Engineer: How does the starting nanobody sit on its target, an HIT domain-containing protein from Pseudomonadota?

Target sequence: MPACPLCDTPGGTILWQDDFCRVVLADEPDYPGFLRVILAAHVKEMSDLAPADQQRLLQVVLATEAALREVVAPHKVNLASLGNLVPHLHWHVIPRFTDDPHFPNAVWGVRQRDTPRAAAPDLDARLGAALRRRLGRAQETE

Starting nanobody: EVQLVESGGGVVQPGGSLRLSCVASRIDLEFIIMAWYRQTPGNQRDWLATIDTDGNTKYADSVKGRFTVSRDNAKNTVYLQMNSLRPEDTALYYCRDPFGFYWGQGTLVTVSS

Modelled complex:
């Protein structure tokens, strides 16, 4: 079977994790604070989850949006669950600014401008702390 | 999984030219927007150029007029033609599709006399 990058690797820098899902920071130079909520299990569609698990995953997505709004204060947050090439449930949680490289397009669309945005040096730590305040202490995992 | 492999880097004198290649597997580049970035040690990756599915291009100000991105869909390859190279163009160069989770190894370009 082809390897799944989200089964085989974290998918980014882990900021928060339990036995059900993880929140990672993507290495996206154009979008400092680009987060993903990644289901631990290899499940393709939201409707493949039991209703309680659907709600549990979306609660983490919304806590992630709230953490991002607290720390980064973007103009808008984009939420998207795609996965055409990696059919393992993950939600993108993306900070948007009116002057960001793609605004008003999706980040996967046509680039509009060359507007570098530097990440604050402590972005990882601040996002991690905001996530822990909203989701509680991560489960210890090996 | 989709793989993008950069090649064509090397050592060149100031004013020289190089052409970088980005070859994709397991996805047709004709349907995705592709971009080039570069990174110097200790710095974040900088965006350089984008080519969309219709062949329209955009460039960072620092390379406009000197670099040209193009694609050959039959070879599933995107190119970066770099002309009038300067010492500050020395960097590790990467191609990127917007759906990727990780960066590849890149291809090193060194501009020195």
């Amino acid at each position: 079977m082809p390897a799944c990058p989200l089964c085989d690797t974290p998918g980014g820098t882990i900021l928060w994790q339990d036995d059900f899902c993880r929140v990672v920071l993507a290495d996206e130079p154009d979008y400092p604070g680009f987060l993903r909520v990644i289901l631990a299990a290899h499940v393709k569609e939201m409707s493949d989850l039991a209703p309680a698990d659907q709600q549990r995953l979306l609660q983490v997505v919304l806590a992630t949006e709230a953490a991002l709004r607290e720390v980064v204060a973007p103009h808008k947050v984009n939420l998207a669950s795609l996965g055409n090439l990696v059919p393992h449930l993950h939600w993108h949680v993306i900070p948007r600014f009116t002057d960001d490289p793609h605004f008003p397009n999706a980040v996967w669309g046509v680039r509009q401008r060359d507007t570098p945005r530097a990440a604050a040096p402590d972005l990882d730590a601040r996002l991690g702390a905001a996530l822990r305040r909203r989701l509680g202490r991560a489960q210890e995992t090996e | 999984e989709v793989q993008l492999v950069e090649s064509g880097g090397g050592v060149v004198q100031p004013g020289g030219s190089l052409r970088l290649s980005c070859v994709a597997s397991r996805i047709d580049l004709e349907f995705i927007i592709m971009a080039w970035y570069r990174q110097t040690p200790g710095n974040q990756r900088d965006w350089l150029a984008t080519i969309d599915t219709d062949g329209n291009t955009k460039y960072a100000d620092s390379v406009k007029g000197r670099f040209t991105v193009s694609r050959d869909n039959a070879k599933n390859t995107v190119y970066l033609q770099m002309n009038s190279l300067r010492p500050e163009d020395t960097a590790l160069y990467y191609c990127r599709d917007p759906f990727g989770f990780y960066w590849g190894q890149g291809t090193l370009v060194t501009v020195s006399s």

Analyst: All structures and binding effects here are computed, and only experiments could confirm them. Numbering runs sequentially along each chain, without an antibody scheme.

The binder's CDR3 loop lies against the target, with Arg96 pairing with target Glu28, Pro98 and Phe99 resting on target Trp108, and Phe101 among target Leu6, Arg36, Val86 and His90. Framework residues Tyr37, Arg45 and Trp103 meet the target loop from Asp27 to Asp30, while binder Trp47 and Lys58 lie against target Arg111.

Engineer: What does Arg96→Leu do in the binder's CDR3?

Analyst: It is predicted to weaken binding greatly. Leucine cannot form arginine's salt bridge with target Glu28, which suggests the charge pair matters. No reliable pose emerges, so the new contacts are unknown.

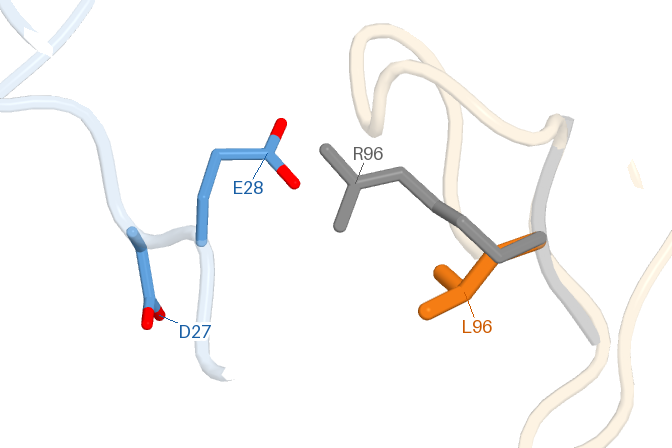
Arg96→Leu is overlaid on the earlier pose near target Asp27 and Glu28, with the old side chain gray, the new one orange and target residues blue. Only one of the repeated predictions is pictured each time, with dashes for its possible hydrogen bonds; some don't hold up in repeat predictions, and the text doesn't count them.

Engineer: And Phe99→Val, in the same loop?

Analyst: That design comes out far behind the start in the prediction. Valine still touches target Trp108 and adds Leu85, but binder Ile33 leaves target Gly109 and binder Tyr102 leaves target Thr9. A small branched group may be a poor substitute for a broad ring.

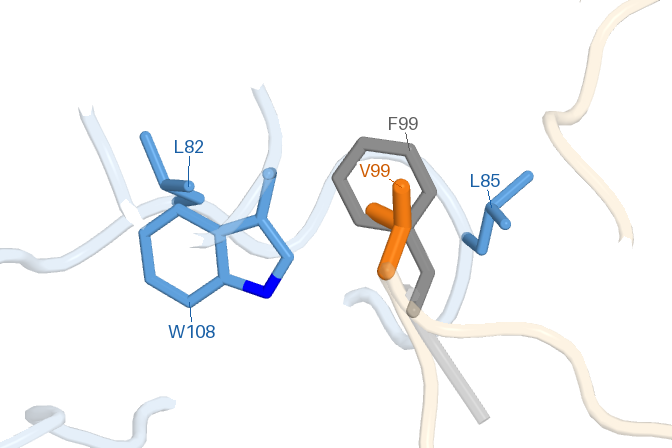
Phe99→Val is shown with target Leu82, Leu85 and Trp108.

Engineer: What about a polar residue there, Phe99→Ser?

Analyst: The modelled interaction gets weaker. Serine keeps contact with target Trp108 but offers little nonpolar surface. Elsewhere, binder Tyr102 reaches target Pro5, and binder Asp61 gains a backbone hydrogen bond with target Asp114, though their negative charges sit close. The contacts don't establish why serine costs less than valine.

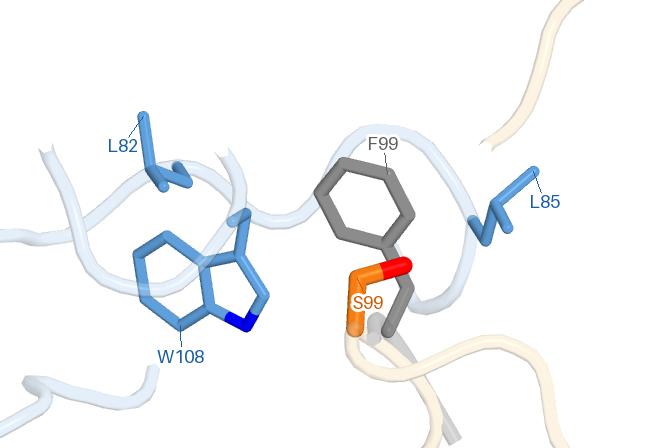
Phe99→Ser appears beside target Leu82, Leu85 and Trp108.

Engineer: How does Phe101→Val fare, further along CDR3?

Analyst: It is much less likely to bind, by the model. Phenylalanine spans a pocket formed by target Leu6, Arg36, Val86 and His90. Valine is probably too short to do so, although this design has no dependable pose to inspect.

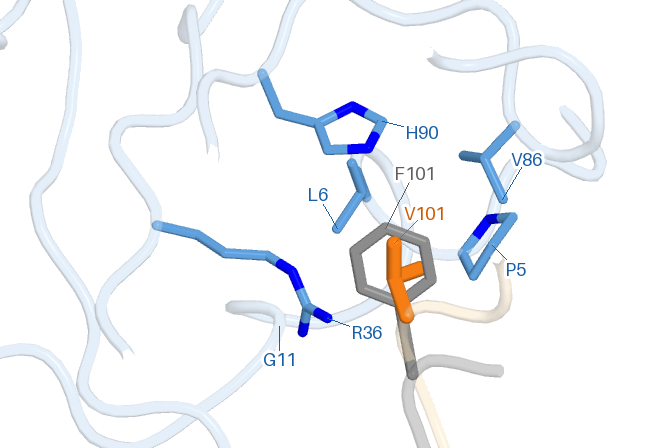
Phe101→Val is drawn with target Pro5, Leu6, Gly11, Arg36, Val86 and His90.

Engineer: What happens with Phe99→Leu?

Analyst: It is predicted to impair binding severely. Leucine keeps the contact with target Trp108 and adds Leu85, so the contacts alone don't explain the drop. Being hydrophobic is apparently not enough here, and shape may matter too.

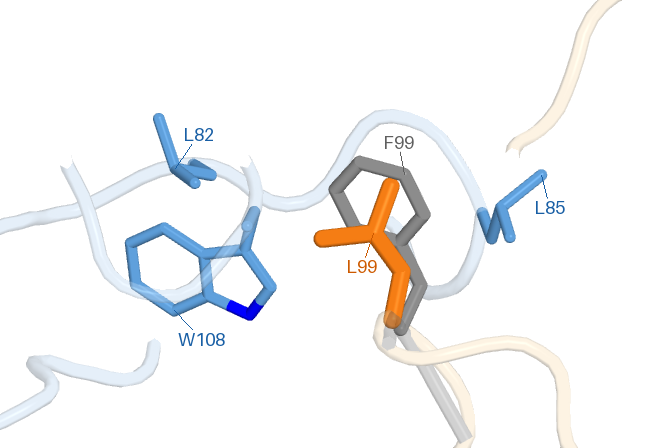
Phe99→Leu sits near target Leu82, Leu85 and Trp108.

Engineer: And its neighbor, Pro98→Leu?

Analyst: This is predicted to strengthen binding, and it becomes the best design so far. Leucine stays against target Trp108 without proline's backbone hydrogen bond to it. Binder Phe99 gains a backbone hydrogen bond to target Arg36 and contact with Leu82, and binder Asp97 meets target Leu85. The binder's contacts from Ile33 to target Gly109 and from Tyr102 to target Thr9 disappear. Removing proline's backbone constraint plausibly lets the loop settle differently.

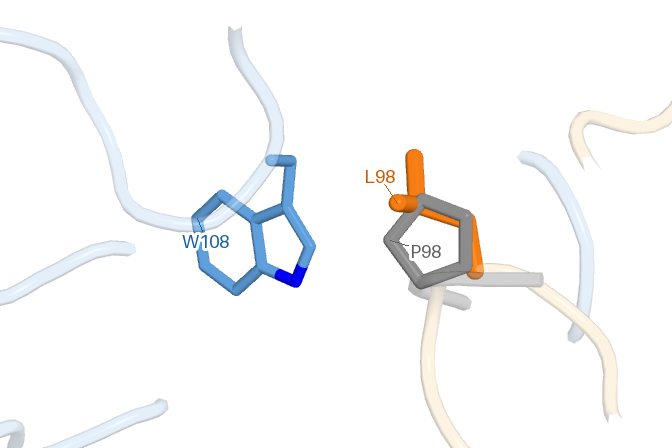
Pro98→Leu is shown beside target Trp108.

Engineer: With Leu98 carried forward, what does Phe99→Tyr + Phe101→His + Tyr102→Leu do?

Analyst: The prediction puts it far behind the best design so far. Binder Tyr99 lacks the bond to target Arg36 and the contact with Leu82. Binder His101 hydrogen-bonds to target His90 but loses Leu6, and binder Leu102 keeps target Pro5 but loses Leu85. Reduced nonpolar packing may outweigh the new bond, though no single change can be blamed.

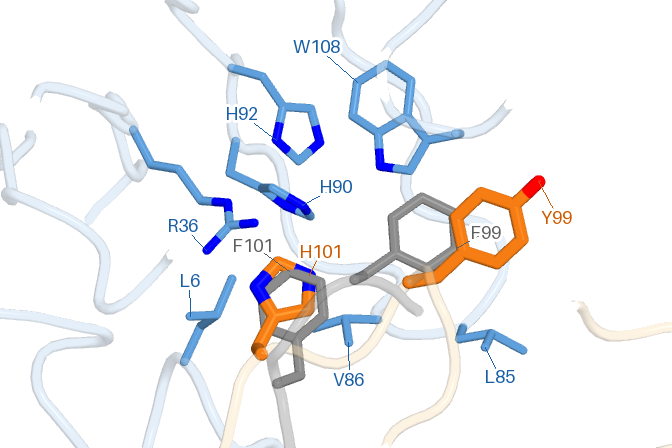
Phe101→His and Phe99→Tyr appear with target Leu6, Arg36, Leu85, Val86, His90, His92 and Trp108.

Engineer: What about Lys58→Gln, in CDR2?

Analyst: The modelled interaction gets stronger, making this the best design so far. In the Leu98 design, lysine only grazes target Arg111, and both are positively charged. Neutral glutamine rests against that arginine and hydrogen-bonds to its backbone. The new bond and relief of charge repulsion may both contribute.

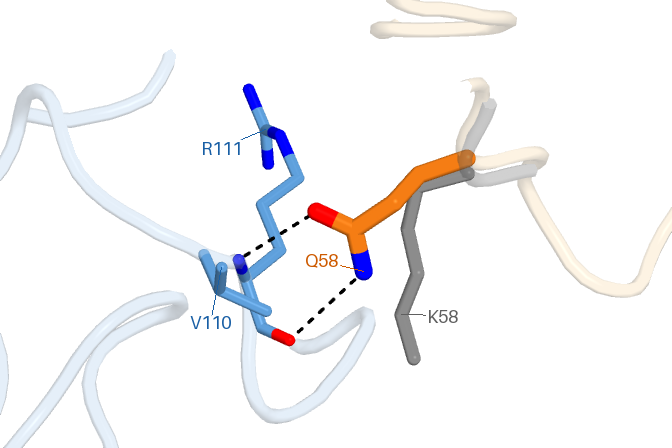
Lys58→Gln is drawn with target Val110 and Arg111.

Engineer: Keeping Leu98 and Gln58, how does Phe99→Tyr do alone?

Analyst: Predicted binding is about unchanged, so phenylalanine stays. Tyrosine loses target Leu82 but preserves the backbone bond to Arg36 and the packing against Leu85 and Trp108. That suggests it was not, by itself, the problem in the earlier combination.

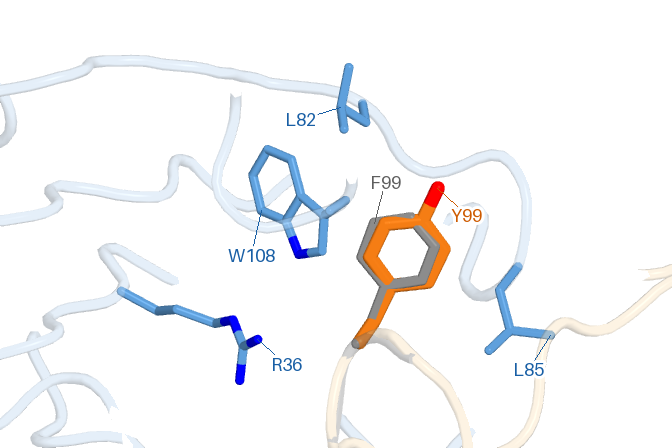
Phe99→Tyr is shown among target Arg36, Leu82, Leu85 and Trp108.

Engineer: And Asp28→Thr, in the binder's CDR1?

Analyst: It comes out about level in the prediction and is not kept. Neither residue makes lasting contact with the target, which probably explains why removing the charge matters little.

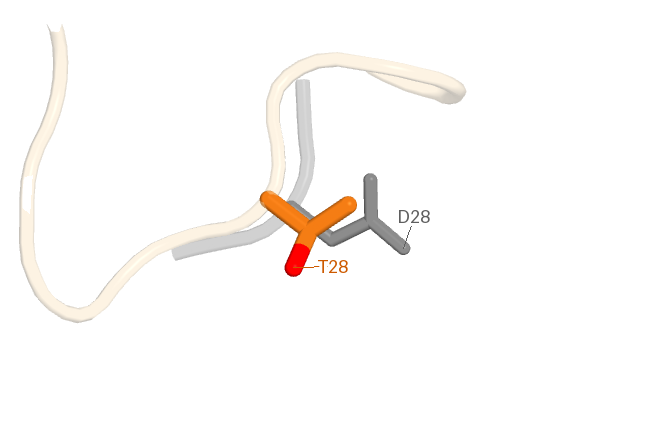
Asp28→Thr is shown with no target residue near enough to draw.

Engineer: What does Gly100→Arg do in CDR3?

Analyst: It is predicted to weaken binding sharply. Glycine only brushes target Glu28, and arginine merely skims Glu28 and Arg36, forming no salt bridge. Binder Phe99 loses its bond to target Arg36, while binder Asp97 and Tyr102 lose target Leu85 and Pro5, respectively. New bonds from binder Arg96 and Trp103 to the backbone of target Asp27 don't compensate. The loop may need glycine's small size or flexibility.

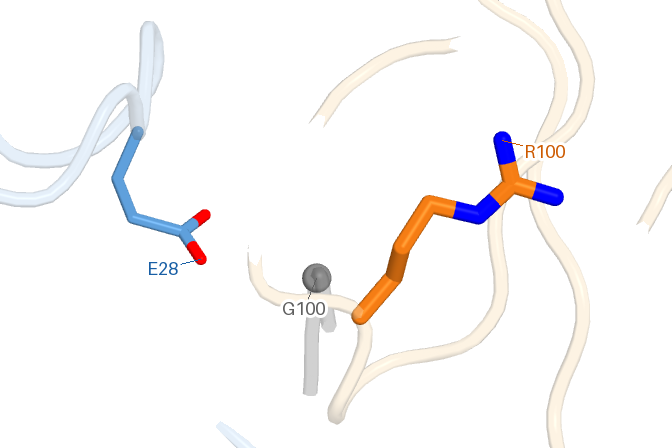
Gly100→Arg appears beside target Glu28.

Engineer: How about Tyr102→Thr, at the end of that loop?

Analyst: By the model, it is less likely to bind. Tyrosine lies against target Pro5 and Leu85, whereas threonine holds no stable contact. Binder Asp97 and Phe99 also lose target Leu85, and Phe99 loses its bond to target Arg36, so the ring may support its neighbors.

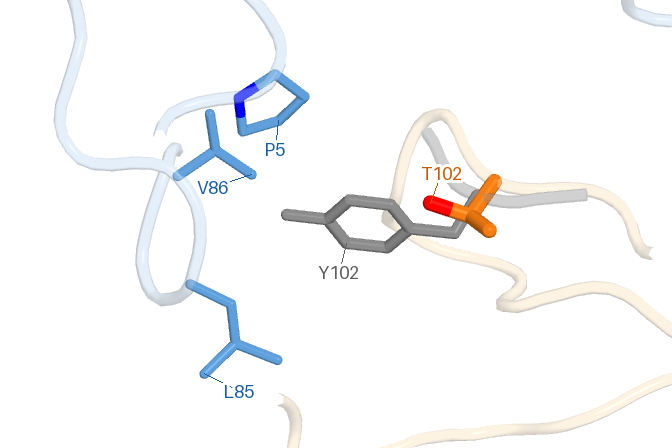
Tyr102→Thr is drawn with target Pro5, Leu85 and Val86.

Engineer: And a charged residue, Tyr102→Glu?

Analyst: This is predicted to impair binding. Glutamate trades target Pro5 and Leu85 for packing and a hydrogen bond with Thr9. Binder Ile32 and Asp97 lose target Leu85, and binder Phe99 again loses its bond to target Arg36. A polar contact seems a poor exchange for covering that nonpolar patch.

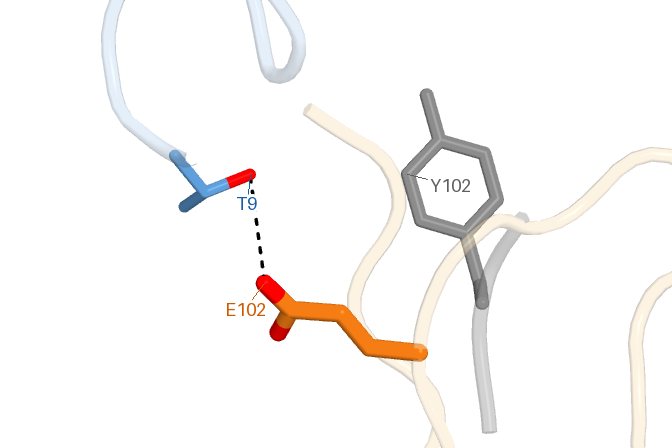
Tyr102→Glu is shown near target Thr9, with the old binder overlaid on the new pose.

Engineer: What comes of Phe101→Leu?

Analyst: The modelled interaction weakens. In the best design so far, phenylalanine touches target Pro5, Leu6, Arg36, Val86 and His90, but leucine retains only Val86. It appears to leave much of the pocket unfilled.

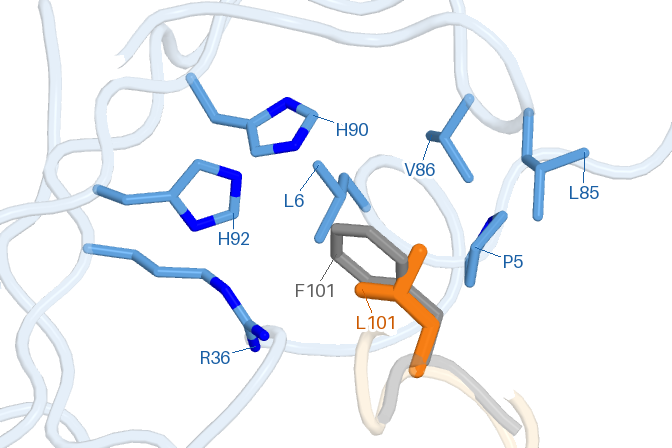
Phe101→Leu appears among target Pro5, Leu6, Arg36, Leu85, Val86, His90 and His92.

Engineer: And Leu98→Ile + Gly100→Phe + Tyr102→Phe?

Analyst: That design falls behind in the prediction. Binder Ile98 barely reaches target Trp108, and although binder Phe100 gains target Val86, binder Phe102, Asp97 and Phe99 all lose target Leu85. Bulk at position 100 could be disturbing the loop, but the effects cannot be separated.

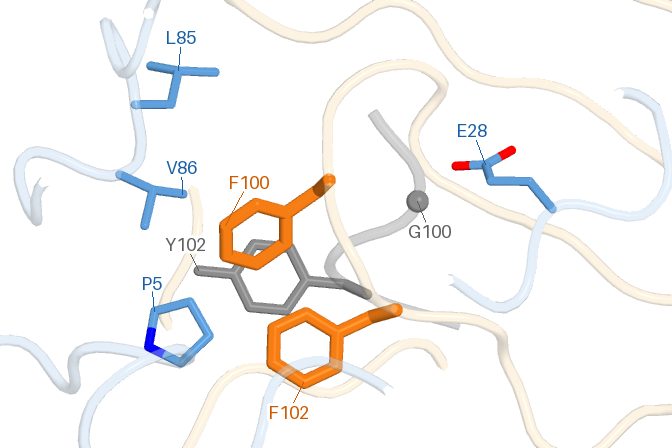
Tyr102→Phe and Gly100→Phe are drawn with target Pro5, Glu28, Leu85 and Val86.

Engineer: What does Phe99→Met do?

Analyst: It makes little difference to predicted binding and is not kept. Methionine retains target Trp108 and the backbone bond to Arg36, while losing Leu82 and Leu85. A ring is therefore not essential alongside binder Leu98, perhaps because a long, flexible chain can adapt. The valine, serine and leucine designs have Pro98, so they aren't directly comparable.

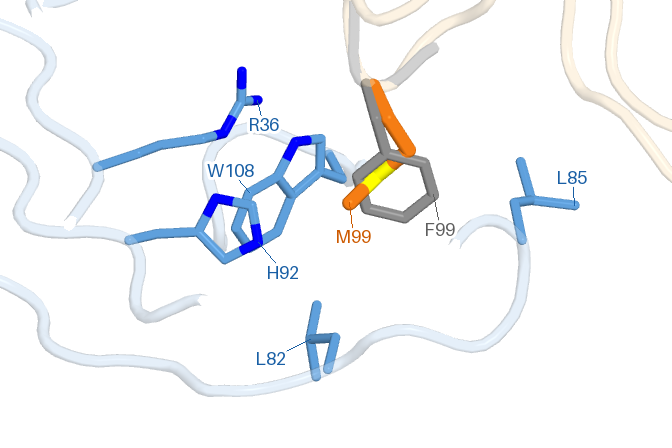
Phe99→Met is shown with target Arg36, Leu82, Leu85, His92 and Trp108.

Engineer: How does Phe31→His + Leu98→Ile + Phe99→Trp fare?

Analyst: It is more likely to bind, by the model, and becomes the best design so far. Binder position 31, in CDR1, has no lasting target contact before or after. Binder Ile98 rests on target Trp108, and binder Trp99 keeps phenylalanine's contacts with target Arg36, Leu82, Leu85 and Trp108. Binder Gln58 also reaches target Val110. The larger ring may cover the nonpolar surface more fully, but no change can be credited alone.

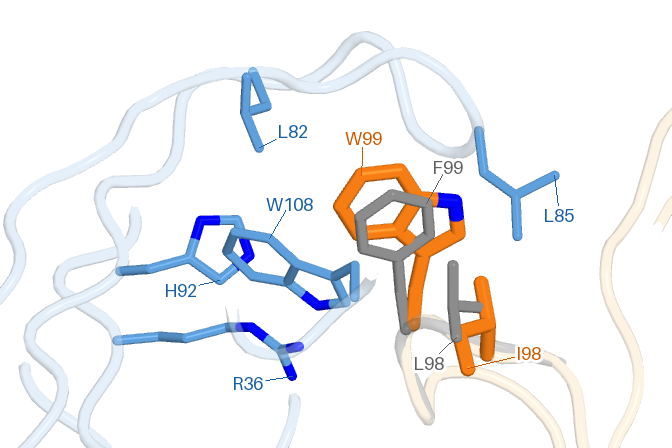
Phe99→Trp and Leu98→Ile appear with target Arg36, Leu82, Leu85, His92 and Trp108.

Engineer: With those changes carried forward, what about Phe101→Met?

Analyst: The modelled interaction is about as strong as before, and phenylalanine stays. Methionine gives up target Pro5 and Leu6, keeps Arg36, Val86 and His90, and adds Leu85. Its unbranched chain seems to reach across the pocket better than leucine does.

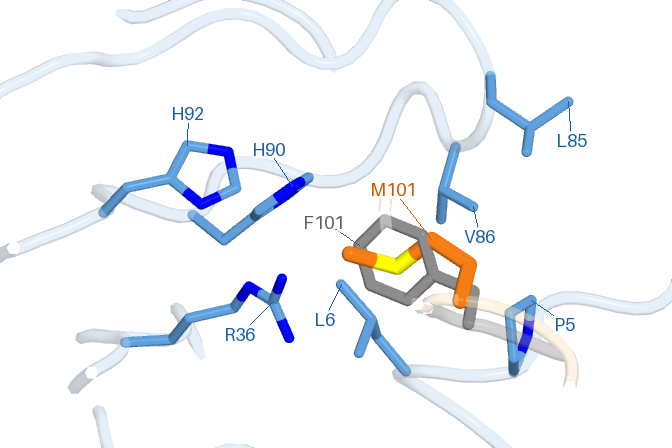
Phe101→Met is drawn among target Pro5, Leu6, Arg36, Leu85, Val86, His90 and His92.

Engineer: Which design is best overall?

Analyst: The one carrying Phe31→His + Lys58→Gln + Pro98→Ile + Phe99→Trp relative to the start. It is predicted to bind far more strongly, and its modelled interface is confident.

Final nanobody: EVQLVESGGGVVQPGGSLRLSCVASRIDLEHIIMAWYRQTPGNQRDWLATIDTDGNTQYADSVKGRFTVSRDNAKNTVYLQMNSLRPEDTALYYCRDIWGFYWGQGTLVTVSS

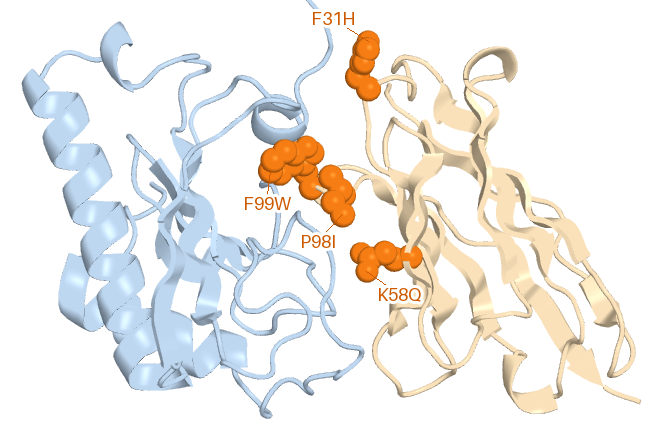
The whole final complex shows the target in pale blue and the binder in pale orange, with side chains that differ from the start as orange spheres.

Engineer: What does this target want from a binder?

Analyst: The predictions favor a CDR3 that covers nonpolar surface, flanked by polar contacts. On the binder, that means Arg96 to pair with target Glu28, and leucine or isoleucine at 98 against target Trp108. Position 99 suits an aromatic ring or methionine, with its backbone bonded to target Arg36. Position 101 needs the reach of phenylalanine or methionine toward target Val86 and His90, and Tyr102 covers target Pro5 and Leu85.

Outside that loop, they favor neutral Gln58 over lysine beside target Arg111. Binder Tyr37 and Arg45 bond with target Asp30 and Asp27 in the final design, though neither is varied.

The predictions argue against losing the binder's charge at 96, placing valine or leucine at 101, adding bulk at Gly100, or putting threonine or glutamate at 102. They also disfavor valine, leucine and serine at 99, at least next to Pro98.